# Recognizing a mixed surface on molybdenum cofactor biosynthesis protein A

A protein surface that mixes oily side chains with charges and exposed backbone poses a double problem: a partner must cover the nonpolar parts while compensating the polar groups for the water it displaces. Here the surface belonged to molybdenum cofactor biosynthesis protein A from Prosthecochloris, and the partner was a helical minibinder of 83 residues. All structures and binding effects were computed rather than measured, and may be mistaken.

Target sequence: MNSGISSRRALVVRGEELLSALPVGGMLKQSFVDYPGMISAVLYTIGCNMRCSYCHNPGLVLPGLIRVQPRVDASDAARWIVRNRELLDAVVLTGGEPTLHSVLPELCAWLHELGVKVKLDTNGTSPGMLGALLASGAIDAVAMDVKAPLELECYRKVVGARFSSGMLEAVAESIHLLCRASRHVGVEFRSTLSTTLHDREAIAAMQSLVPFPLKLQKVRDEVMLQKELEKIIAARN

Starting binder: MSRKDKIRIFKKLLRQYNKFLRRFEEGGDSESESSKDALESLFSAFRDFAEENLDDLDSIVEGAGLSPDEEKVYEIFLRELES

The predicted pose of the binder on its target:
């Protein structure tokens, strides 16, 4: 309860250090929907190992767009989170793919030191990182995307041709990990559906991968990675 | 989000708003940028919550079972929202 001004400064310095090492391309200071029942801040991390055609965050994914997007200032973000830690119930880590950042466990630990819960959004391609986060108690909730049936060509159709069989095995392993963890951690599996990418058989196959209902989302047309790629290709001509 | 969740969030926002409003009224906030920033952030979050739940806000407030002191704080918030 005692206000440790020097303690607050130390927390801010540590947070700035971590958020400098894990670059953030966007921040939402308050959300009531990204972690239902929680007052949450949302951090949109930069970088993704997928190229989903319907991605609504191309500025966090496509290298050309990443280079020209303003970044969230690490000092400002850290100060805001520390100052508002009594208001916040949680921080949601999302954006591109947060598990690509090696400092992610340390960032989660810092948030927990502040008394703030952590929710992770992930595409499931890093089961080693996910397993470490789960084993150390670093995260309180996980939402994992299931993008297609667990068949290589089905996945490539959605996330791009560079998706490998090793990545497919990683996704399968992550599903298994999260099913076991669901007894202790809030777990949600969700799928973004497109009529051009997913038919009824595909949806049924995706649902069979998990022991509880998938949260189904529809593709939105407003801002998508595929549209940005088409602009880049058109500009070369 | 459930009605129970909305009531919990409302009560948390109101309690935090009251906490920083009292600090502001006691004259400490003119000397502290962090207190002023915190109050502004709290008002913004409370405003966003009220706007997102406008259709059932009366039901949420009723369900919160506010004390007379809490009702006064909510009235202050409503006046600030209208200005």
């Amino acid at each position: 309860m005692n206000s440790g001004i020097s303690s607050r400064r130390a927390l801010v310095v540590r947070g700035e250090e971590l958020l400098s090492a894990l670059p953030v391309g966007g921040m939402l200071k308050q959300s009531f929907v990204d972690y239902p029942g929680m007052i949450s801040a949302v951090l949109y991390t930069i970088g993704c190992n997928m190229r989903c055609s319907y991605c609504h965050n191309p500025g966090l994914v496509l290298p050309g767009l990443i280079r020209v997007q303003p970044r969230v200032d690490a000092s400002d973000a850290a100060r805001w989170i520390v100052r508002n830690r009594e208001l916040l119930d949680a921080v949601v880590l999302t954006g591109g793919e947060p598990t690509l950042h090696s400092v992610l466990p340390e960032l989660c630990a810092w948030l927990h030191e502040l008394g703030v819960k952590v929710k992770l959004d992930t595409n499931g391609t890093s089961p080693g990182m996910l397993g470490a986060l789960l084993a150390s108690g670093a995260i309180d909730a996980v939402a994992m995307d299931v993008k297609a049936p667990l068949e290589l060509e089905c996945y490539r159709k959605v996330v791009g041709a560079r998706f490998s069989s090793g990545m497919l095995e990683a996704v399968a392993e992550s599903i298994h990990l999260l099913c076991r963890a669901s007894r202790h951690v809030g777990v949600e599996f969700r799928s973004t559906l497109s009529t051009t990418l997913h038919d009824r058989e595909a949806i049924a196959a995706m649902q069979s991968l998990v022991p509880f209902p998938l949260k189904l989302q529809k593709v939105r047309d407003e801002v998508m990675l595929q549209k940005e790629l088409e602009k880049i290709i058109a500009a070369r001509n | 989000m459930s009605r129970k969740d909305k009531i919990r969030i409302f009560k948390k926002l109101l309690r935090q708003y009251n906490k920083f409003l009292r600090r502001f009224e006691e004259g400490g906030d003119s000397e502290s940028e962090s207190s002023k920033d915190a109050l502004e952030s709290l008002f913004s979050a409370f405003r966003d919550f009220a706007e997102e739940n406008l259709d059932d806000l009366d039901s949420i407030v009723e369900g919160a079972g506010l004390s007379p002191d809490e009702e006064k704080v909510y009235e202050i918030f409503l006046r600030e929202l209208e200005s």

The binder's first helix lay against the target's F32, G37, I39 and E86–D89, while its second faced Q30, F32, R83 and L87. Each mutant was made from, and compared with, the best design so far.

## The second helix and the target's Q30, F32 and R83

Following D48→Q, the binder was predicted to bind more tightly. The aspartate had only grazed the target's Q30 and F32. Glutamine packed against both and hydrogen-bonded to the side chain and backbone of Q30, probably because its amide reaches farther and can donate as well as accept. The mutation was kept.

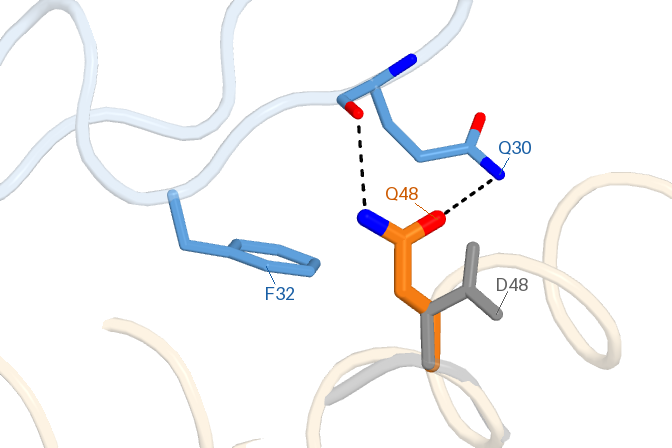
Binder D48→Q beside target Q30 and F32, with the old side chain gray, the new one orange and target residues blue. The close-ups each come from a single predicted structure, whose polar contacts are dashed; the text follows the consensus of the predictions, so the two can differ.

The computed affinity of L13→I/F49→L came out behind. Isoleucine kept position 13 against the target's I39 but lost F32, while the smaller L49 still touched F32. Thinner cover of that ring may have mattered, though neither mutation was tested alone.

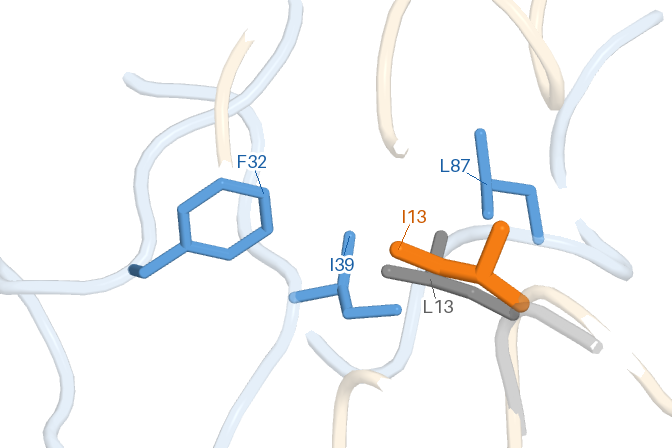
Binder L13→I with target F32, I39 and L87.

L21→T/S34→Y signalled a possible gain in predicted affinity. Position 21 made no lasting target contact in either form. S34 had hydrogen-bonded to the target's R8, whereas tyrosine packed against target R8 and R83 and bonded to the R83 backbone. Aromatic rings lie well against arginine, making tyrosine the likelier contributor. The binder's E31 also paired with target R8, and both mutations were retained, although binder L13 lost touch with F32 and L42 with L87.

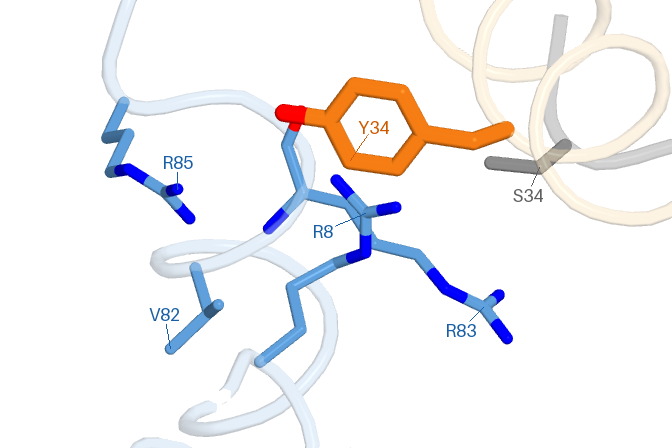
Binder S34→Y with target R8, V82, R83 and R85.

## The first helix and the target's G37 loop

With R8→H/R23→K, the binder was expected to hold less tightly. Its R8 had formed a hydrogen bond to the target's G37 backbone and a salt bridge with D89; histidine, shorter and mostly neutral, merely brushed G37. Since K23 preserved the salt bridge to target E86, position 8 seemed the likelier cause.

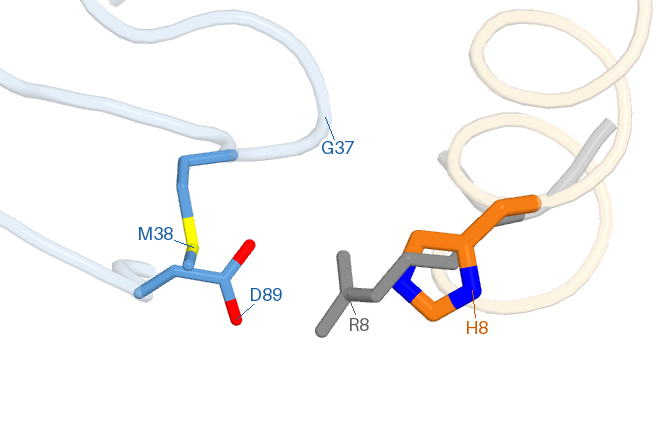
Binder R8→H with target G37, M38 and D89.

The modelled affinity of I9→Y/F20→W/S41→D fell far behind, and the pose changed. I9 had nestled among the target's F32, G37 and I39, but tyrosine only skimmed F32 and G37. W20 lay against target Q30 and L87 instead of E86, and D41 lacked serine's hydrogen bond to N84. The larger rings may not have fitted the original arrangement, but blame could not be apportioned.

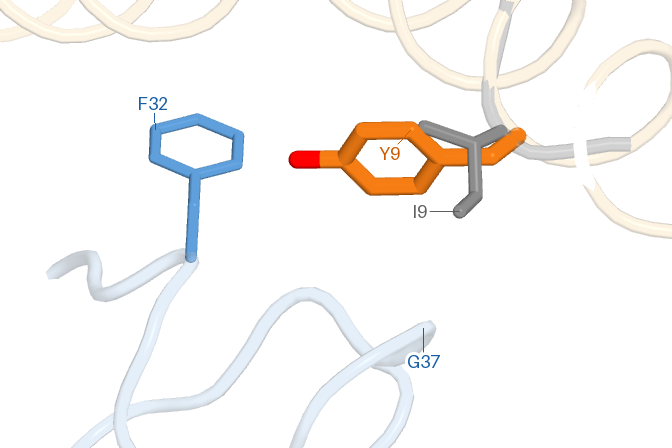
Binder I9→Y with target F32 and G37, the old binder laid onto the new pose.

R8→F/S44→Y pointed to a large loss of predicted affinity. Phenylalanine rested on the target's G37 but could replace none of arginine's polar bonds. Y44 gave up serine's hydrogen bond to target Q30, and the binder's K12 lost its bond to the L87 backbone. Nonpolar contact appeared a poor substitute for this network.

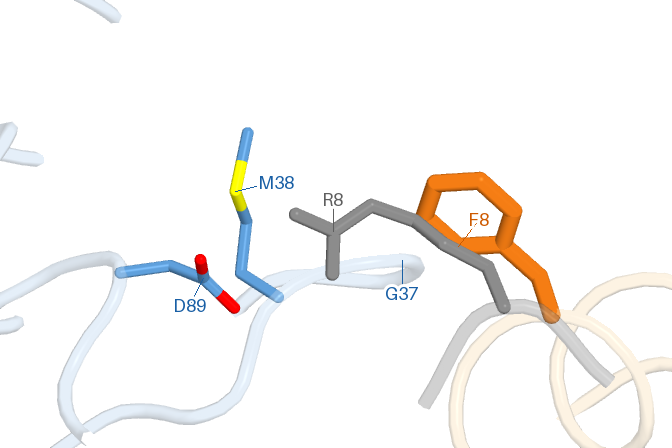
Binder R8→F with target G37, M38 and D89.

## The target's charges at R83 and D89

After D37→L/S44→D, tighter binding was predicted. Leucine traded a salt bridge with the target's R83 for packing against it, while D44 lost the hydrogen bond to Q30 and binder Y34 lost its bond to the R83 backbone. Exposed salt bridges often yield little because water competes for them, so covering arginine's hydrocarbon stem may have been worth more. The pair was carried forward.

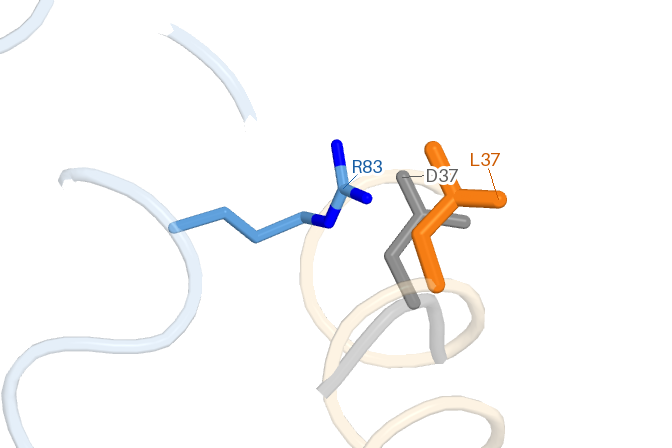
Binder D37→L against target R83.

For R8→Y/I9→W/F49→V, computed affinity came out far behind, in a different pose. Y8 and V49 made no lasting target contact, abandoning arginine's bonds to G37 and D89 and phenylalanine's packing on F32. W9 touched all of isoleucine's former partners and target M38 too, but this did not rescue the mutant.

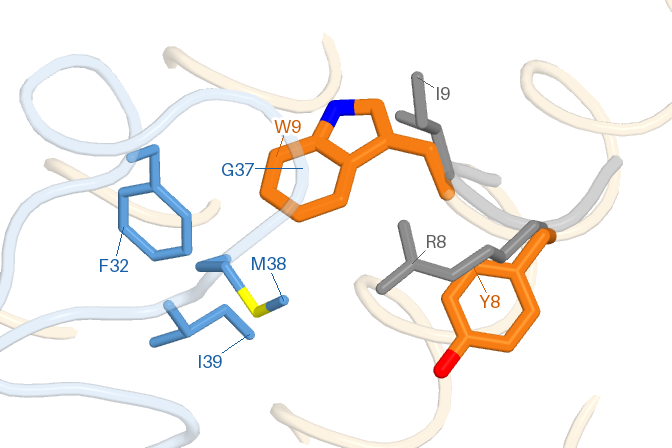
Binder I9→W and R8→Y with target F32, G37, M38 and I39, the old binder laid onto the new pose.

K12→M/L37→D raised the prospect of a large loss in modelled affinity, and no reliable complex emerged. K12 had packed on the target's I39, bonded to the L87 backbone and paired with D89. Methionine has similar length but no charge or hydrogen-bond donor. Because earlier designs had docked with aspartate at 37, suspicion fell mainly on the missing lysine.

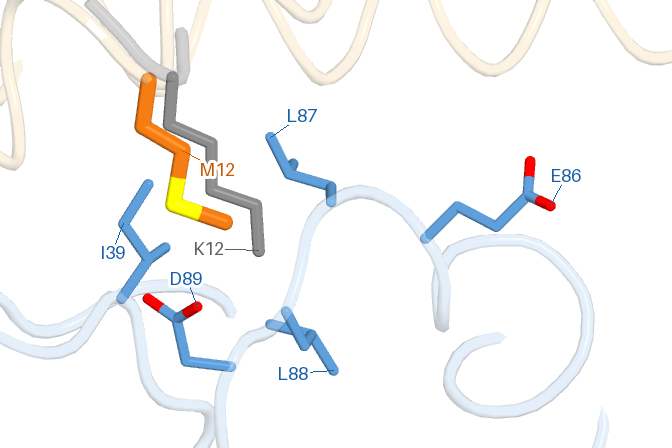
Binder K12→M with target I39, E86, L87, L88 and D89.

## Along the target's W80–L87 helix

Following S41→T, the binder was predicted to bind less tightly. Threonine kept serine's hydrogen bond to the target's N84 and added packing on W80 and N84, so the contacts did not explain the decline.

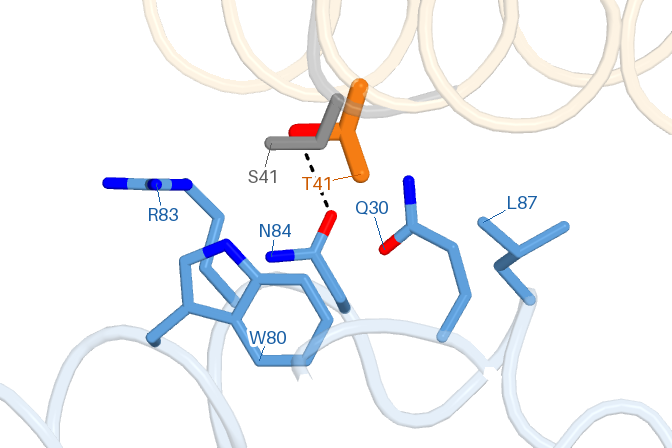
Binder S41→T with target Q30, W80, R83, N84 and L87.

The expected affinity of Q16→R/Y34→F came out about even, and the mutant was set aside. Where glutamine had scarcely reached the target's E86, arginine bonded to the E86 and L87 backbones and paired with D89. However, the binder's K12 and R8 lost their bonds to the L87 and G37 backbones, respectively, suggesting that interactions were redistributed rather than added. F34 packed on the same target arginines as tyrosine had.

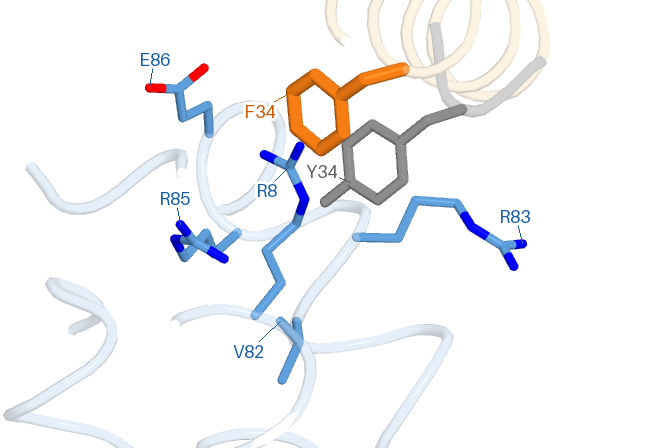
Binder Y34→F with target R8, V82, R83, R85 and E86.

A38→R marked a possible gain in computed affinity. Alanine had hardly reached the target's R83 and N84, whereas arginine packed on R83, and the binder's S41 switched its hydrogen bond from N84 to W80. Despite their like charges, arginines can lie together through their long stems and flat ends, which may explain the benefit. R38 was kept.

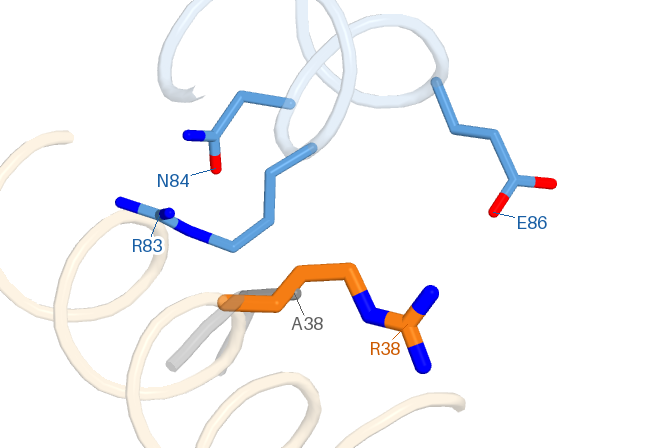
Binder A38→R with target R83, N84 and E86.

## The first helix and its surroundings

With I9→T/K19→E/Q48→D, far weaker binding was predicted, and no dependable pose was found. Threonine offered less nonpolar surface to the target's F32 and I39, glutamate put a negative charge where lysine had paired with target E86, and aspartate undid the favorable glutamine beside Q30. Any of these could have contributed.

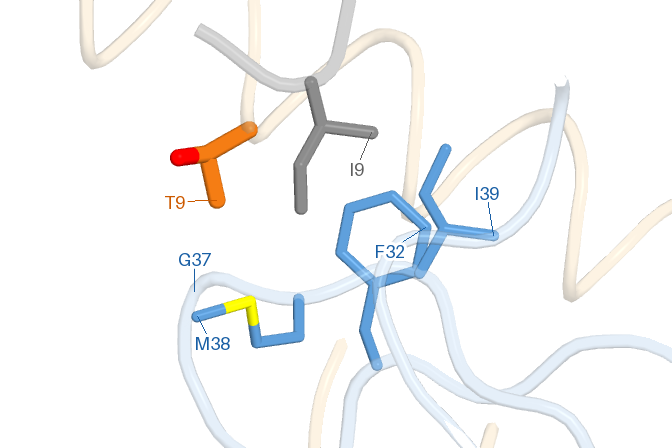
Binder I9→T with target F32, G37, M38 and I39.

The predicted affinity of K12→F/L13→F trailed far behind, again without a credible pose. Both original residues had packed on the target's I39. The rings may have crowded it, and F12 could not reproduce lysine's bonds to D89 and the L87 backbone.

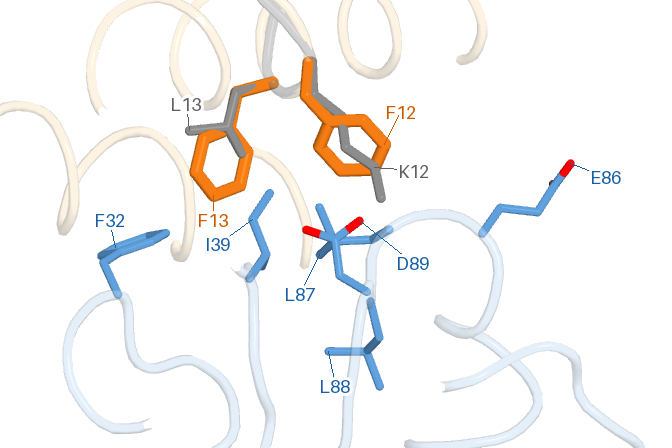
Binder K12→F and L13→F with target F32, I39, E86, L87, L88 and D89, the mutant laid onto the earlier design's pose.

D5→E/Q16→L/I76→E indicated a possible gain in modelled affinity and was adopted. The mutated positions offered little explanation: 5 still packed on the target's G37, 16 still grazed E86 and L87, and 76 stayed clear of the target. Elsewhere, the binder's M1 settled on target P36 and G37, and its R38 formed a salt bridge with E86, so the benefit may have been indirect.

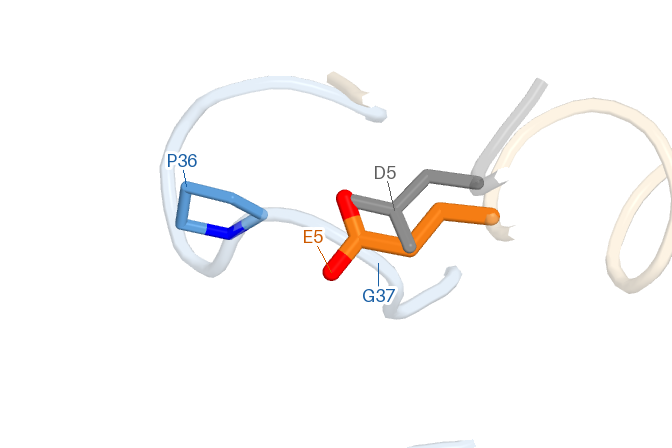
Binder D5→E with target P36 and G37.

Following I7→V/D29→G, the binder was expected to bind about as tightly as the best design so far. Neither position held any steady contact with the target before or after, and the mutations were not retained.

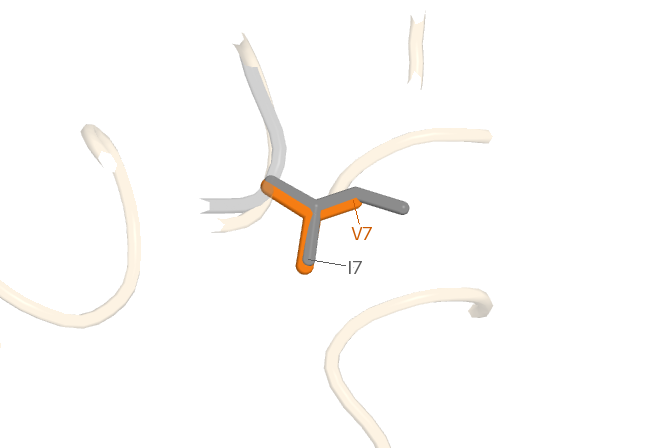
Binder I7→V, with no target residue near enough to be drawn.

## What the site asked of a binder

The best design overall combined D5→E/Q16→L/L21→T/S34→Y/D37→L/A38→R/S44→D/D48→Q/I76→E. It was predicted to bind far better than the starting design, with a confidently modelled interface.

Final binder: MSRKEKIRIFKKLLRLYNKFTRRFEEGGDSESEYSKLRLESLFDAFRQFAEENLDDLDSIVEGAGLSPDEEKVYEEFLRELES

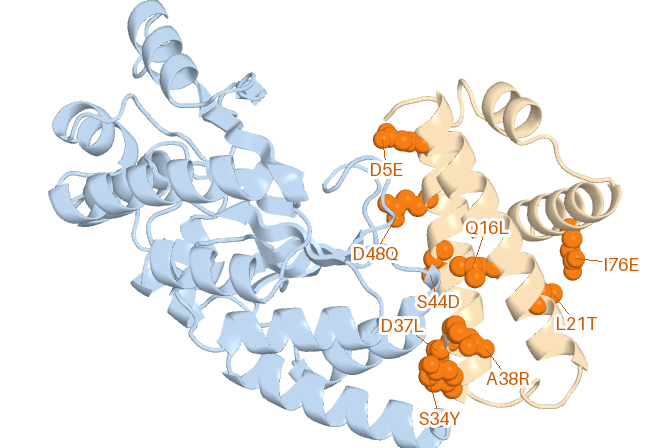
The final complex, with the target pale blue, the binder pale orange and side chains that differ from the start as orange spheres.

On the binder's first helix, the predictions favored long, positive hydrogen-bond donors, R8 and K12, directed at the target's D89 and nearby backbone, with K19 facing E86. They favored aliphatic I9 and L13 over the target's F32–I39 patch. On the second helix, they favored aromatic F49 and the amide of Q48 at target F32 and Q30, a small serine at 41, and a ring at 34 with L37 and R38 packed around target R83.

The predictions disfavored threonine at binder position 41, and every mutant that replaced the binder's R8, I9, K12 or F49, especially those bringing large rings to 8, 9 or 12. Those last four positions were only ever changed alongside others, so their individual importance remained an inference.